# Fitting an antibody to a Klebsiella protease inhibitor

The target was an I42 family protease inhibitor from Klebsiella pneumoniae, or possibly one domain of it. The binder was an antibody Fv.

Target sequence: MSGNIGANPAANETTTVTGEVGKDVKLSLESNPTTGYGWMIKDLPDGLIFVSGGYEQSKDCPKGAVGCGGEEVLHFIGEKKGESTLKLIYGQSFNKSSWQEKEVKVVIK

Starting Fv: VH: QVQLQQSGPELVRPGVSVKISCKGSGHSLYNAMLHWVRQSHVKSLEWIGVIILYFNLANYNQRFKGKATMTVDKSSSTAYLELARLTSEDSAIYYCSREDLKDDEAYNYWGQGTTLTVSS VL: DIMLTQSPLSLPVSLGDQASISCRSSQGLLDRDGNDILEWYLQKPGQSPKLLIYKGSKRYSGVPDRFSGSGSGTDFILKISRVEAEDLGVYYCFQDIISPYTFGGGTKLEIK

Computed backbone of the complex, before any changes:
């Protein structure tokens, strides 16, 4: 299996991430920005702070290849204990017909 | 509520550049998209482009590529539209408008508009 | 580019009349959830546009229920059941399903 545009991350099962108050919460998401697809934050729940995001192309992708995927890595900090729902959109920002929503359950202990 | 405050009117000569500002109070820049739209008597409303604020990623109407540049200063919550090599055809009212991805039912926060007059 | 064609360009009315404004799209405007990504705005003289209807038929918060949006596919209609003086101005439809986002040409609602 190799990186590709056809990965449908929003069709995957609900993702759960767990973290601790005040510590980094890392969320890695399949992404292929070379085709204009990427992740957008739809709803950032109270008590969850977005720190940064970045894309890392798959190491399996040959240099110069088109349509090859990678990961977008998002970093958050939870301010308080509890369970919340992070809502994301995957798609081309300029083409809402491509948009797919994904929910991520975030558990902060 | 969310308010978008734009910079004041501009009267300029052809050939120069101008930079219009739009200061927002919708603190969640990370789920917001900011649109620029102009309105003239001849063409009515034209969409210039959109910028996704936290990625500083812009998508432009092809008709405005090379003319318009959208940027954001995250520290001041201010978006900018720079217009280059102005001609009288660029005379219009320029609006910024915020789209919040969270609110399926609330897409409409518009600035008051900035009138640009390019004298020929 | 998606063209939005509004009709009529001018709609003279008497206060209390029903008004209907048409917006026809050159192609479908559906997102993956089956929502029509079409909006209606009212622009009063000297003001910025204000959102009335989104997703084809949903009223924005605070918009009176005399405004309704309907339609599907490529044909959309904004109706005003009883026109009031505050409803006068220019109505625009707008799509933001795919770039470049486009407006209709406008329909001016004015007194006969």
């Amino acid at each position: 299996m190799s990186g590709n545009i056809g990965a449908n991350p929003a069709a995957n099962e609900t993702t759960t991430v767990t973290g601790e108050v005040g510590k980094d919460v890392k969320l890695s998401l399949e992404s292929n920005p070379t085709t204009g697809y990427g992740w957008m934050i739809k709803d950032l729940p109270d008590g969850l702070i977005f720190v940064s995001g970045g894309y890392e192309q798959s190491k399996d992708c040959p240099k110069g290849a088109v349509g090859c995927g990678g990961e977008e890595v998002l970093h958050f900090i939870g301010e308080k204990k509890g369970e919340s729902t992070l809502k994301l959109i995957y798609g081309q920002s300029f083409n809402k017909s491509s948009w797919q929503e994904k929910e991520v359950k975030v558990v902060i202990k | 509520q969310v308010q978008l405050q734009q910079s004041g009117p501009e009267l300029v000569r052809p050939g120069v550049s101008v930079k219009i500002s739009c200061k927002g109070s919708g603190h969640s820049l990370y789920n917001a998209m900011l649109h620029w739209v102009r309105q003239s008597h001849v063409k009515s409303l034209e969409w210039i482009g959109v910028i996704i604020l936290y990625f500083n990623l812009a998508n432009y109407n092809q008709r405005f590529k090379g003319k318009a540049t959208m940027t954001v200063d995250k520290s001041s919550s201010t978006a900018y539209l720079e217009l280059a090599r102005l001609t009288s055809e660029d005379s219009a009212i320029y609006y910024c408008s915020r789209e919040d991805l969270k609110d399926d039912e609330a897409y409409n926060y518009w600035g008051q508009g900035t009138t640009l007059t390019v004298s020929s | 580019d998606i063209m939005l064609t509004q009709s009529p360009l001018s709609l003279p009315v008497s206060l209390g009349d029903q008004a209907s404004i048409s917006c026809r799209s050159s192609q479908g405007l559906l997102d993956r959830d089956g929502n029509d990504i079409l909006e209606w705005y009212l622009q009063k003289p000297g003001q910025s546009p204000k959102l009335l209807i989104y997703k084809g038929s949903k009223r924005y918060s605070g918009v009176p229920d005399r405004f309704s949006g309907s339609g599907s596919g490529t044909d959309f209609i904004l109706k005003i059941s009883r026109v009031e003086a505050e409803d006068l101005g220019v109505y625009y439809c707008f799509q933001d399903i795919i770039s470049p986002y486009t407006f209709g040409g406008g329909t001016k609602l004015e007194i006969k």

The site spanned strand residues Trp39 to Asp43, nearby Phe50, and the stretch from Ser93 to Glu101, mixing exposed hydrophobic side chains with charged ones. Antibody residues carry H: or L: for the heavy or light chain, and target residues have no prefix. Numbering is sequential along each chain and follows no antibody scheme.

All structures and binding outcomes here were computed, and none was measured. Each variant was made from, and compared with, the best design so far, called the template.

## The heavy chain along the strands

The first mutation, H:Y54L, replaced a CDR-H2 tyrosine that rested on Phe50. Predicted binding was improved, and the variant became the template. Leucine reached Ile41 as well as Phe50, while neighboring H:Phe55 picked up Met40 and Ile41. The smaller side chain probably let the loop settle closer to this hydrophobic patch.

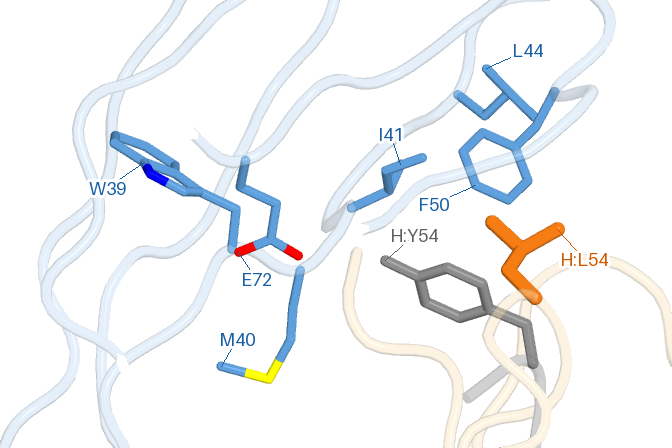
H:Y54L beside Ile41 and Phe50, with the old side chain in gray, the new one in orange and target residues in blue. Here and below, any dashes link polar atoms that lie close in one sampled model; a bond that most other predictions lack is treated as absent in the text.

In CDR-H1, H:N31D changed an asparagine that only brushed Ile41 through Leu44 in this template. The variant was a poorer predicted binder. Aspartate made no lasting contact, and its charge may have been unwelcome near Asp43.

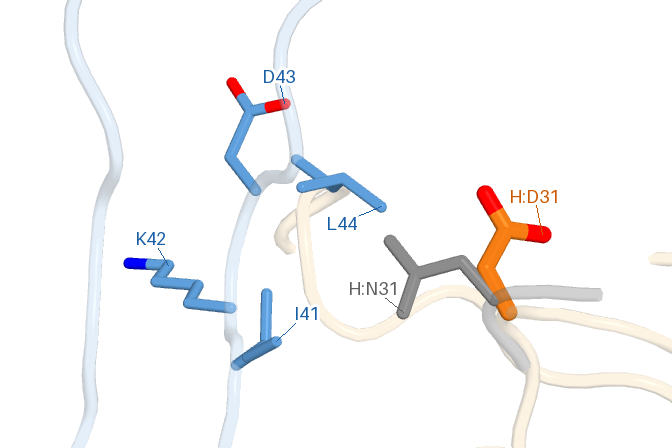
H:N31D with Ile41, Lys42, Asp43 and Leu44.

H:L101I altered the CDR-H3 leucine that lay against Lys42 and Trp99. Predicted binding was sharply reduced. Isoleucine kept Lys42 but missed Trp99, and H:Lys102 lost its backbone hydrogen bond to Lys42. Branching at the beta carbon, right beside the backbone, may have fitted this loop badly.

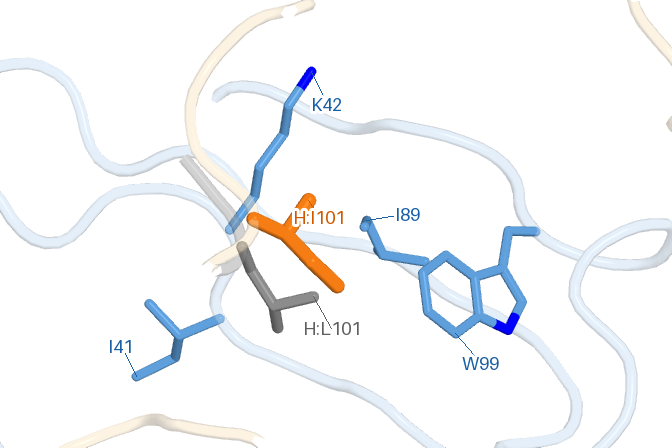
H:L101I among Ile41, Lys42, Ile89 and Trp99.

## Around Asn95, Asp43 and Trp99

L:I98F put an aromatic ring in place of a CDR-L3 isoleucine that touched Asn95. It was computed to be unfavorable, although phenylalanine kept Asn95 and added Ser97. The contacts offered no clear explanation, but these small polar residues may have been poor partners for a large ring.

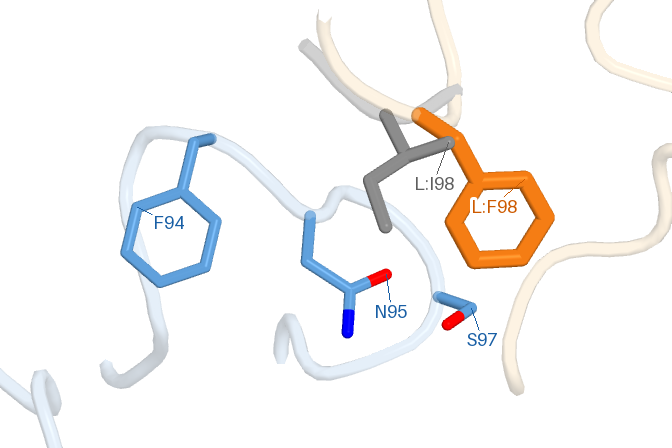
L:I98F near Phe94, Asn95 and Ser97.

H:N31E returned to the asparagine that skimmed Ile41 through Leu44. Predicted binding was reduced. Glutamate reached Lys42 and hydrogen-bonded to the Leu44 backbone, but it also lay against Asp43, and H:Phe55 slipped off Ile41 and Phe50. Both acids fared worse than asparagine, suggesting that negative charge was the problem.

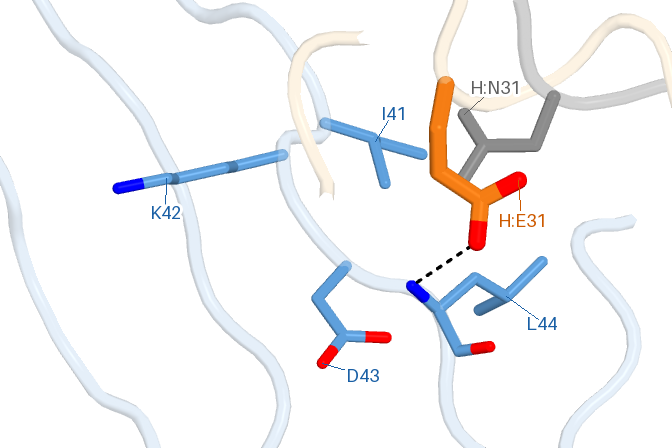
H:N31E alongside Ile41, Lys42, Asp43 and Leu44.

H:L101V shortened the leucine that contacted Lys42 and Trp99. This made a far poorer predicted binder. Like isoleucine, valine touched only Lys42 and cost H:Lys102 its backbone hydrogen bond, adding to the suspicion that beta branching was a poor fit.

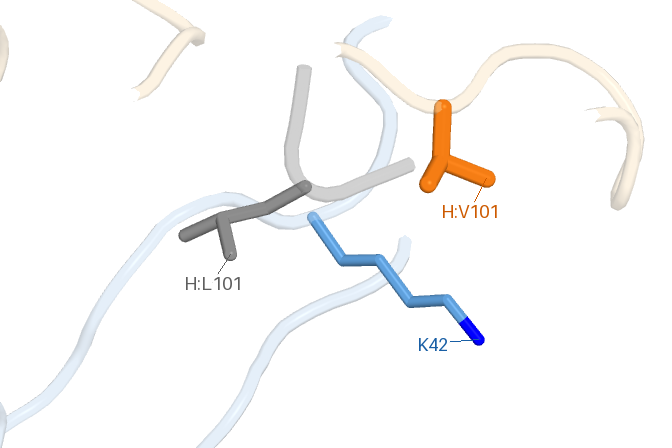
H:L101V next to Lys42, with the old binder laid onto the new pose.

In CDR-L1, L:D31Y replaced an aspartate that grazed Lys96 and Ser97. The mutation was computed to be strongly unfavorable. Tyrosine leaned on both residues and hydrogen-bonded to the Trp99 backbone, yet H:Phe55 lost Ile41 and Phe50. The ring may have shifted the whole Fv, and removing a negative charge near Lys96 may also have hurt.

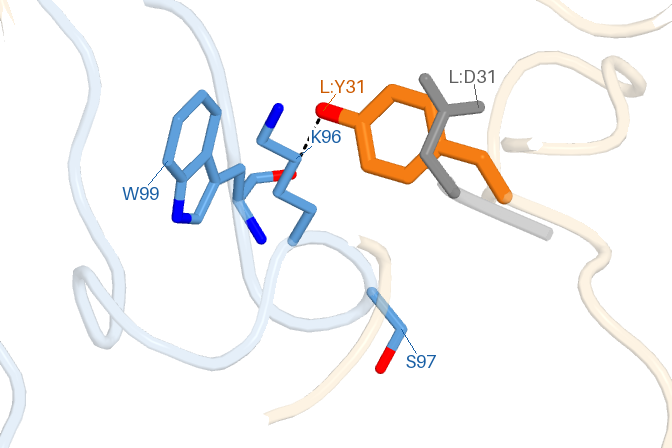
L:D31Y with Lys96, Ser97 and Trp99.

H:L101M gave an unbranched side chain to the position where leucine met Lys42 and Trp99. The variant was a better predicted binder and took over as the template. Methionine lay along Lys42, while salt bridges formed from H:Lys102 to Asp43 and from H:Asp103 to Lys42.

Methionine also gave up the Trp99 contact and the H:Lys102 backbone bond, so those losses alone could not explain the isoleucine and valine results. More likely, a flexible side chain without beta branching let CDR-H3 align its charges with the target's.

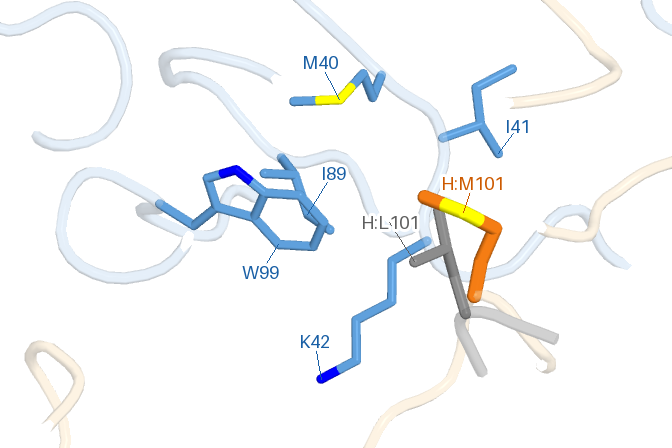
H:L101M among Met40, Ile41, Lys42, Ile89 and Trp99.

## CDR-H2 and CDR-H3, from Ser93 to Phe50

H:L57K placed a charge where leucine had made only glancing contact with Met40 and Ser93. Predicted binding was essentially unchanged, and the template kept leucine. Lysine merely brushed Ser93, so the position was probably exposed enough to take either residue.

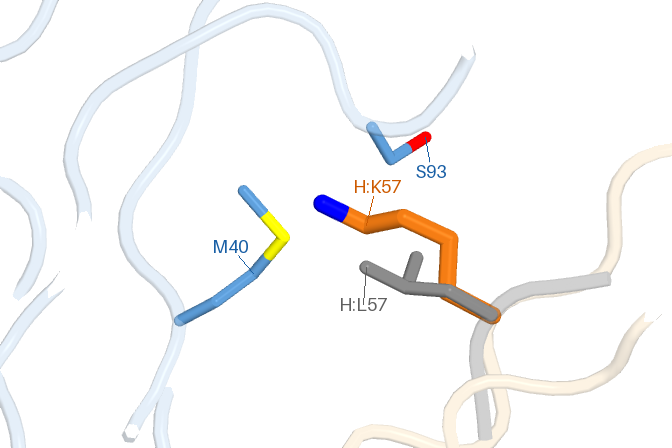
H:L57K near Met40 and Ser93.

H:M101R replaced the methionine lying along Lys42. Predicted binding was greatly reduced. Arginine reached Trp99 but brought its positive charge close to Lys96, and H:Phe55 came away from Ile41 and Phe50. Length and flexibility were apparently not enough: with two target lysines nearby, the position seemed to need a neutral residue too.

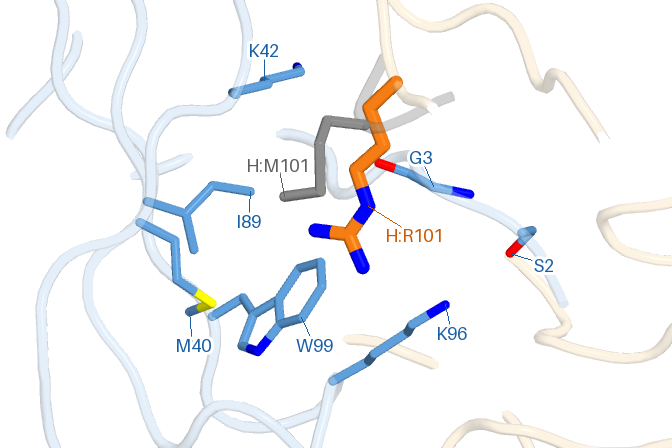
H:M101R with Met40, Lys42, Ile89, Lys96 and Trp99.

H:L54F restored a ring where leucine contacted Ile41 and Phe50. The result was a much poorer predicted binder. Phenylalanine, like the original tyrosine, packed against Phe50 without Ile41, and H:Phe55 lost Trp39. Since this ring had no hydroxyl, aromatic bulk or shape was the likelier drawback of both.

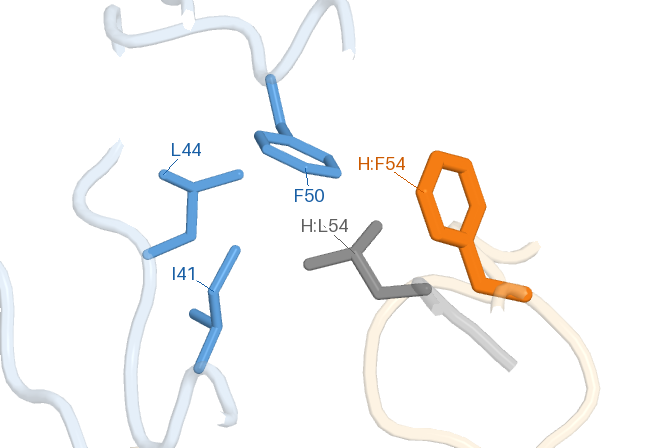
H:L54F beside Ile41, Leu44 and Phe50.

## Gln100 and Phe94

L:R32Q removed the charge from a CDR-L1 arginine resting on Gln100. It was computed to be about neutral and was not kept. Glutamine held on to Gln100 and added a hydrogen bond to the Ser97 backbone, suggesting that the contact did not depend on charge.

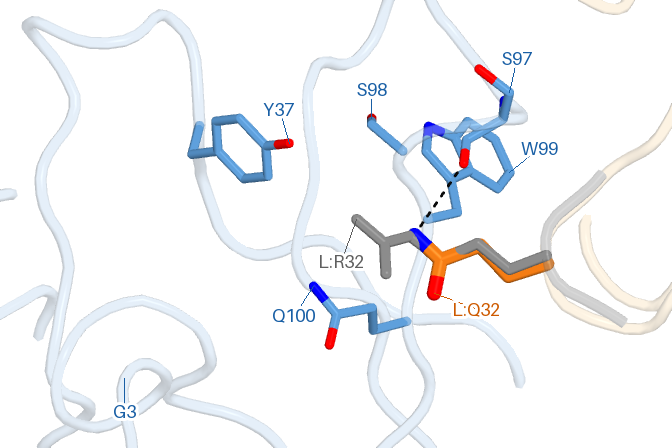
L:R32Q near Ser97, Ser98, Trp99 and Gln100.

H:A58T enlarged a CDR-H2 alanine that had no consistent contact with the target. The mutation was computed to be favorable and joined the template. Threonine itself only grazed Phe94, but H:Val50, H:Ile52 and H:Leu57 all closed in on that ring, while L:Ser99 packed against it less. The benefit was probably indirect. Threonine favors extended backbones and may have steadied the strand that presented these hydrophobic neighbors.

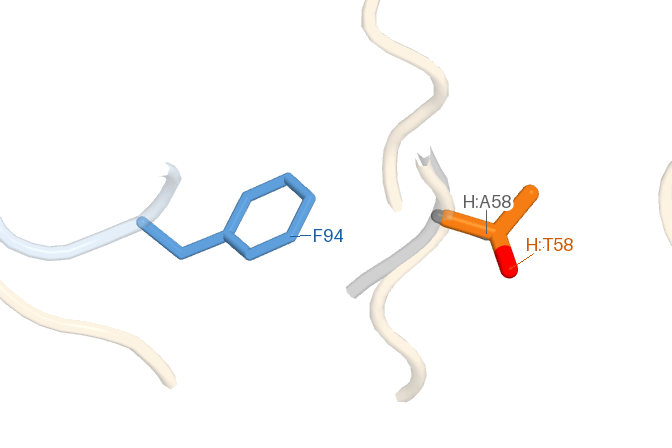
H:A58T next to Phe94.

## The edges of the interface

H:N108E introduced an acid at a CDR-H3 position that stayed clear of the target. Predicted binding was about the same, so the template stood. Glutamate found no partner either, and the loss of a hydrogen bond from L:Tyr101 to the Phe94 backbone had no evident cost.

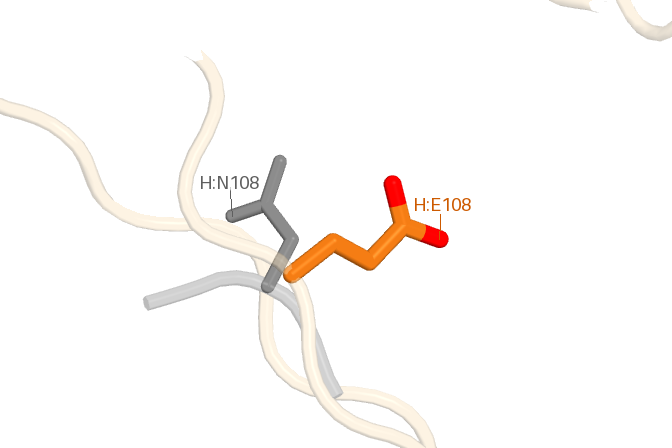
H:N108E, with no target residue close enough to be drawn.

L:D33K reversed the charge of a CDR-L1 aspartate that sat near the equally negative Glu101. The variant was neither a better nor a poorer predicted binder and was set aside. Lysine formed a salt bridge with Glu101 but approached Lys42, probably trading one repulsion for another.

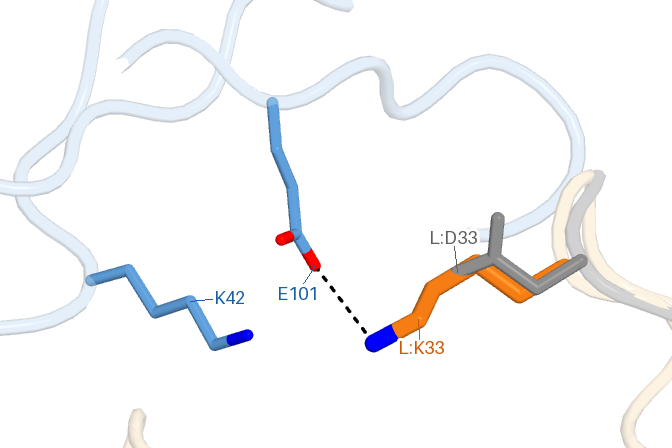
L:D33K with Lys42 and Glu101.

H:L57K was tried again, now that the leucine rested on Phe94. Predicted binding was again unchanged, and leucine stayed. Lysine exchanged that packing for a hydrogen bond to Ser93, apparently an even trade.

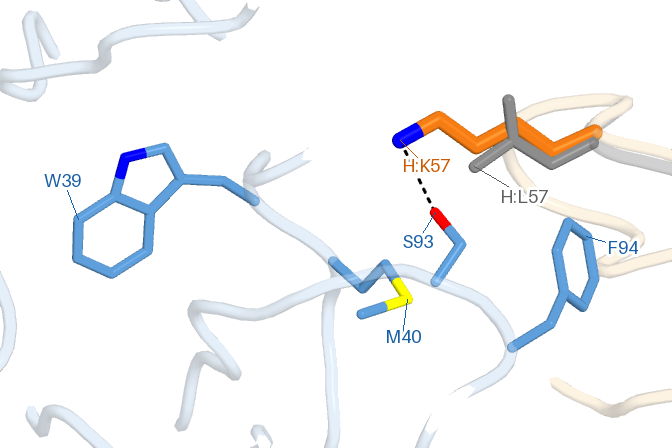
H:L57K near Trp39, Met40, Ser93 and Phe94.

H:L53V trimmed a CDR-H2 leucine with no persistent target contact. Its computed effect on binding was negligible, and it was not adopted. Valine also stayed off the target, and although H:Lys102 regained its backbone bond to Lys42, no benefit followed.

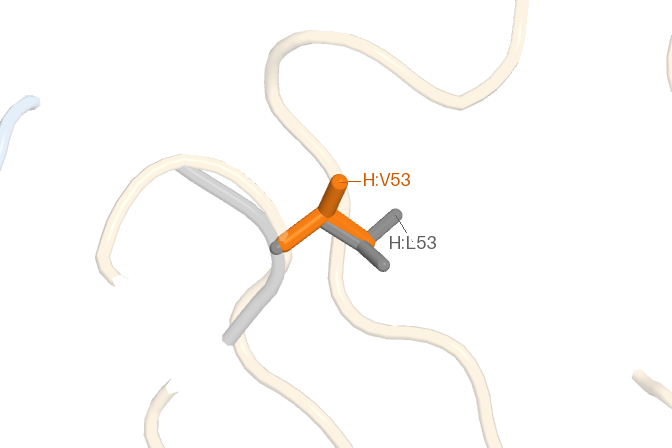
H:L53V, with no target residue within drawing range.

## What this target wants

The best design was H:Y54L/H:L101M/H:A58T. It was a far better predicted binder than the starting Fv, and its interface was modelled with confidence.

Final Fv: VH: QVQLQQSGPELVRPGVSVKISCKGSGHSLYNAMLHWVRQSHVKSLEWIGVIILLFNLTNYNQRFKGKATMTVDKSSSTAYLELARLTSEDSAIYYCSREDMKDDEAYNYWGQGTTLTVSS VL: DIMLTQSPLSLPVSLGDQASISCRSSQGLLDRDGNDILEWYLQKPGQSPKLLIYKGSKRYSGVPDRFSGSGSGTDFILKISRVEAEDLGVYYCFQDIISPYTFGGGTKLEIK

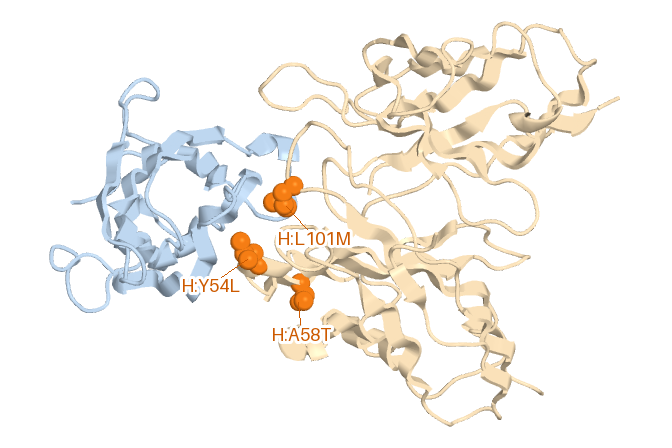
The final complex, with the target in pale blue, the binder in pale orange and the side chains that differ from the start as orange spheres.

The predictions favored hydrophobic cover on two patches. On the first, H:Leu54 and H:Phe55 together covered Trp39, Met40, Ile41 and Phe50, with leucine preferred to an aromatic at H:54. On the second, H:Val50, H:Ile52 and H:Leu57 gathered around Phe94, apparently helped by threonine at H:58.

At H:101 they favored a long, neutral side chain without beta branching. Methionine did best, and in the final model it touched both Lys42 and Trp99. Complementary charges surrounded it: H:Lys102 paired with Asp43, H:Asp103 with Lys42, and both H:Glu99 and L:Asp96 with Lys96. Neutral H:Asn31 bonded to the backbone of Ile41 and Lys42, while L:Ile97 and L:Ser99 made backbone bonds to Lys96 and Phe94.

The predictions disfavored acids at H:31, isoleucine, valine or arginine at H:101, and the aromatics tried at L:31 and L:98. They were indifferent to the mutations tried at H:53, H:57, H:108, L:32 and L:33. A new local contact was no guarantee of better predicted binding, especially when H:Phe55 lost its hold on Ile41 and Phe50.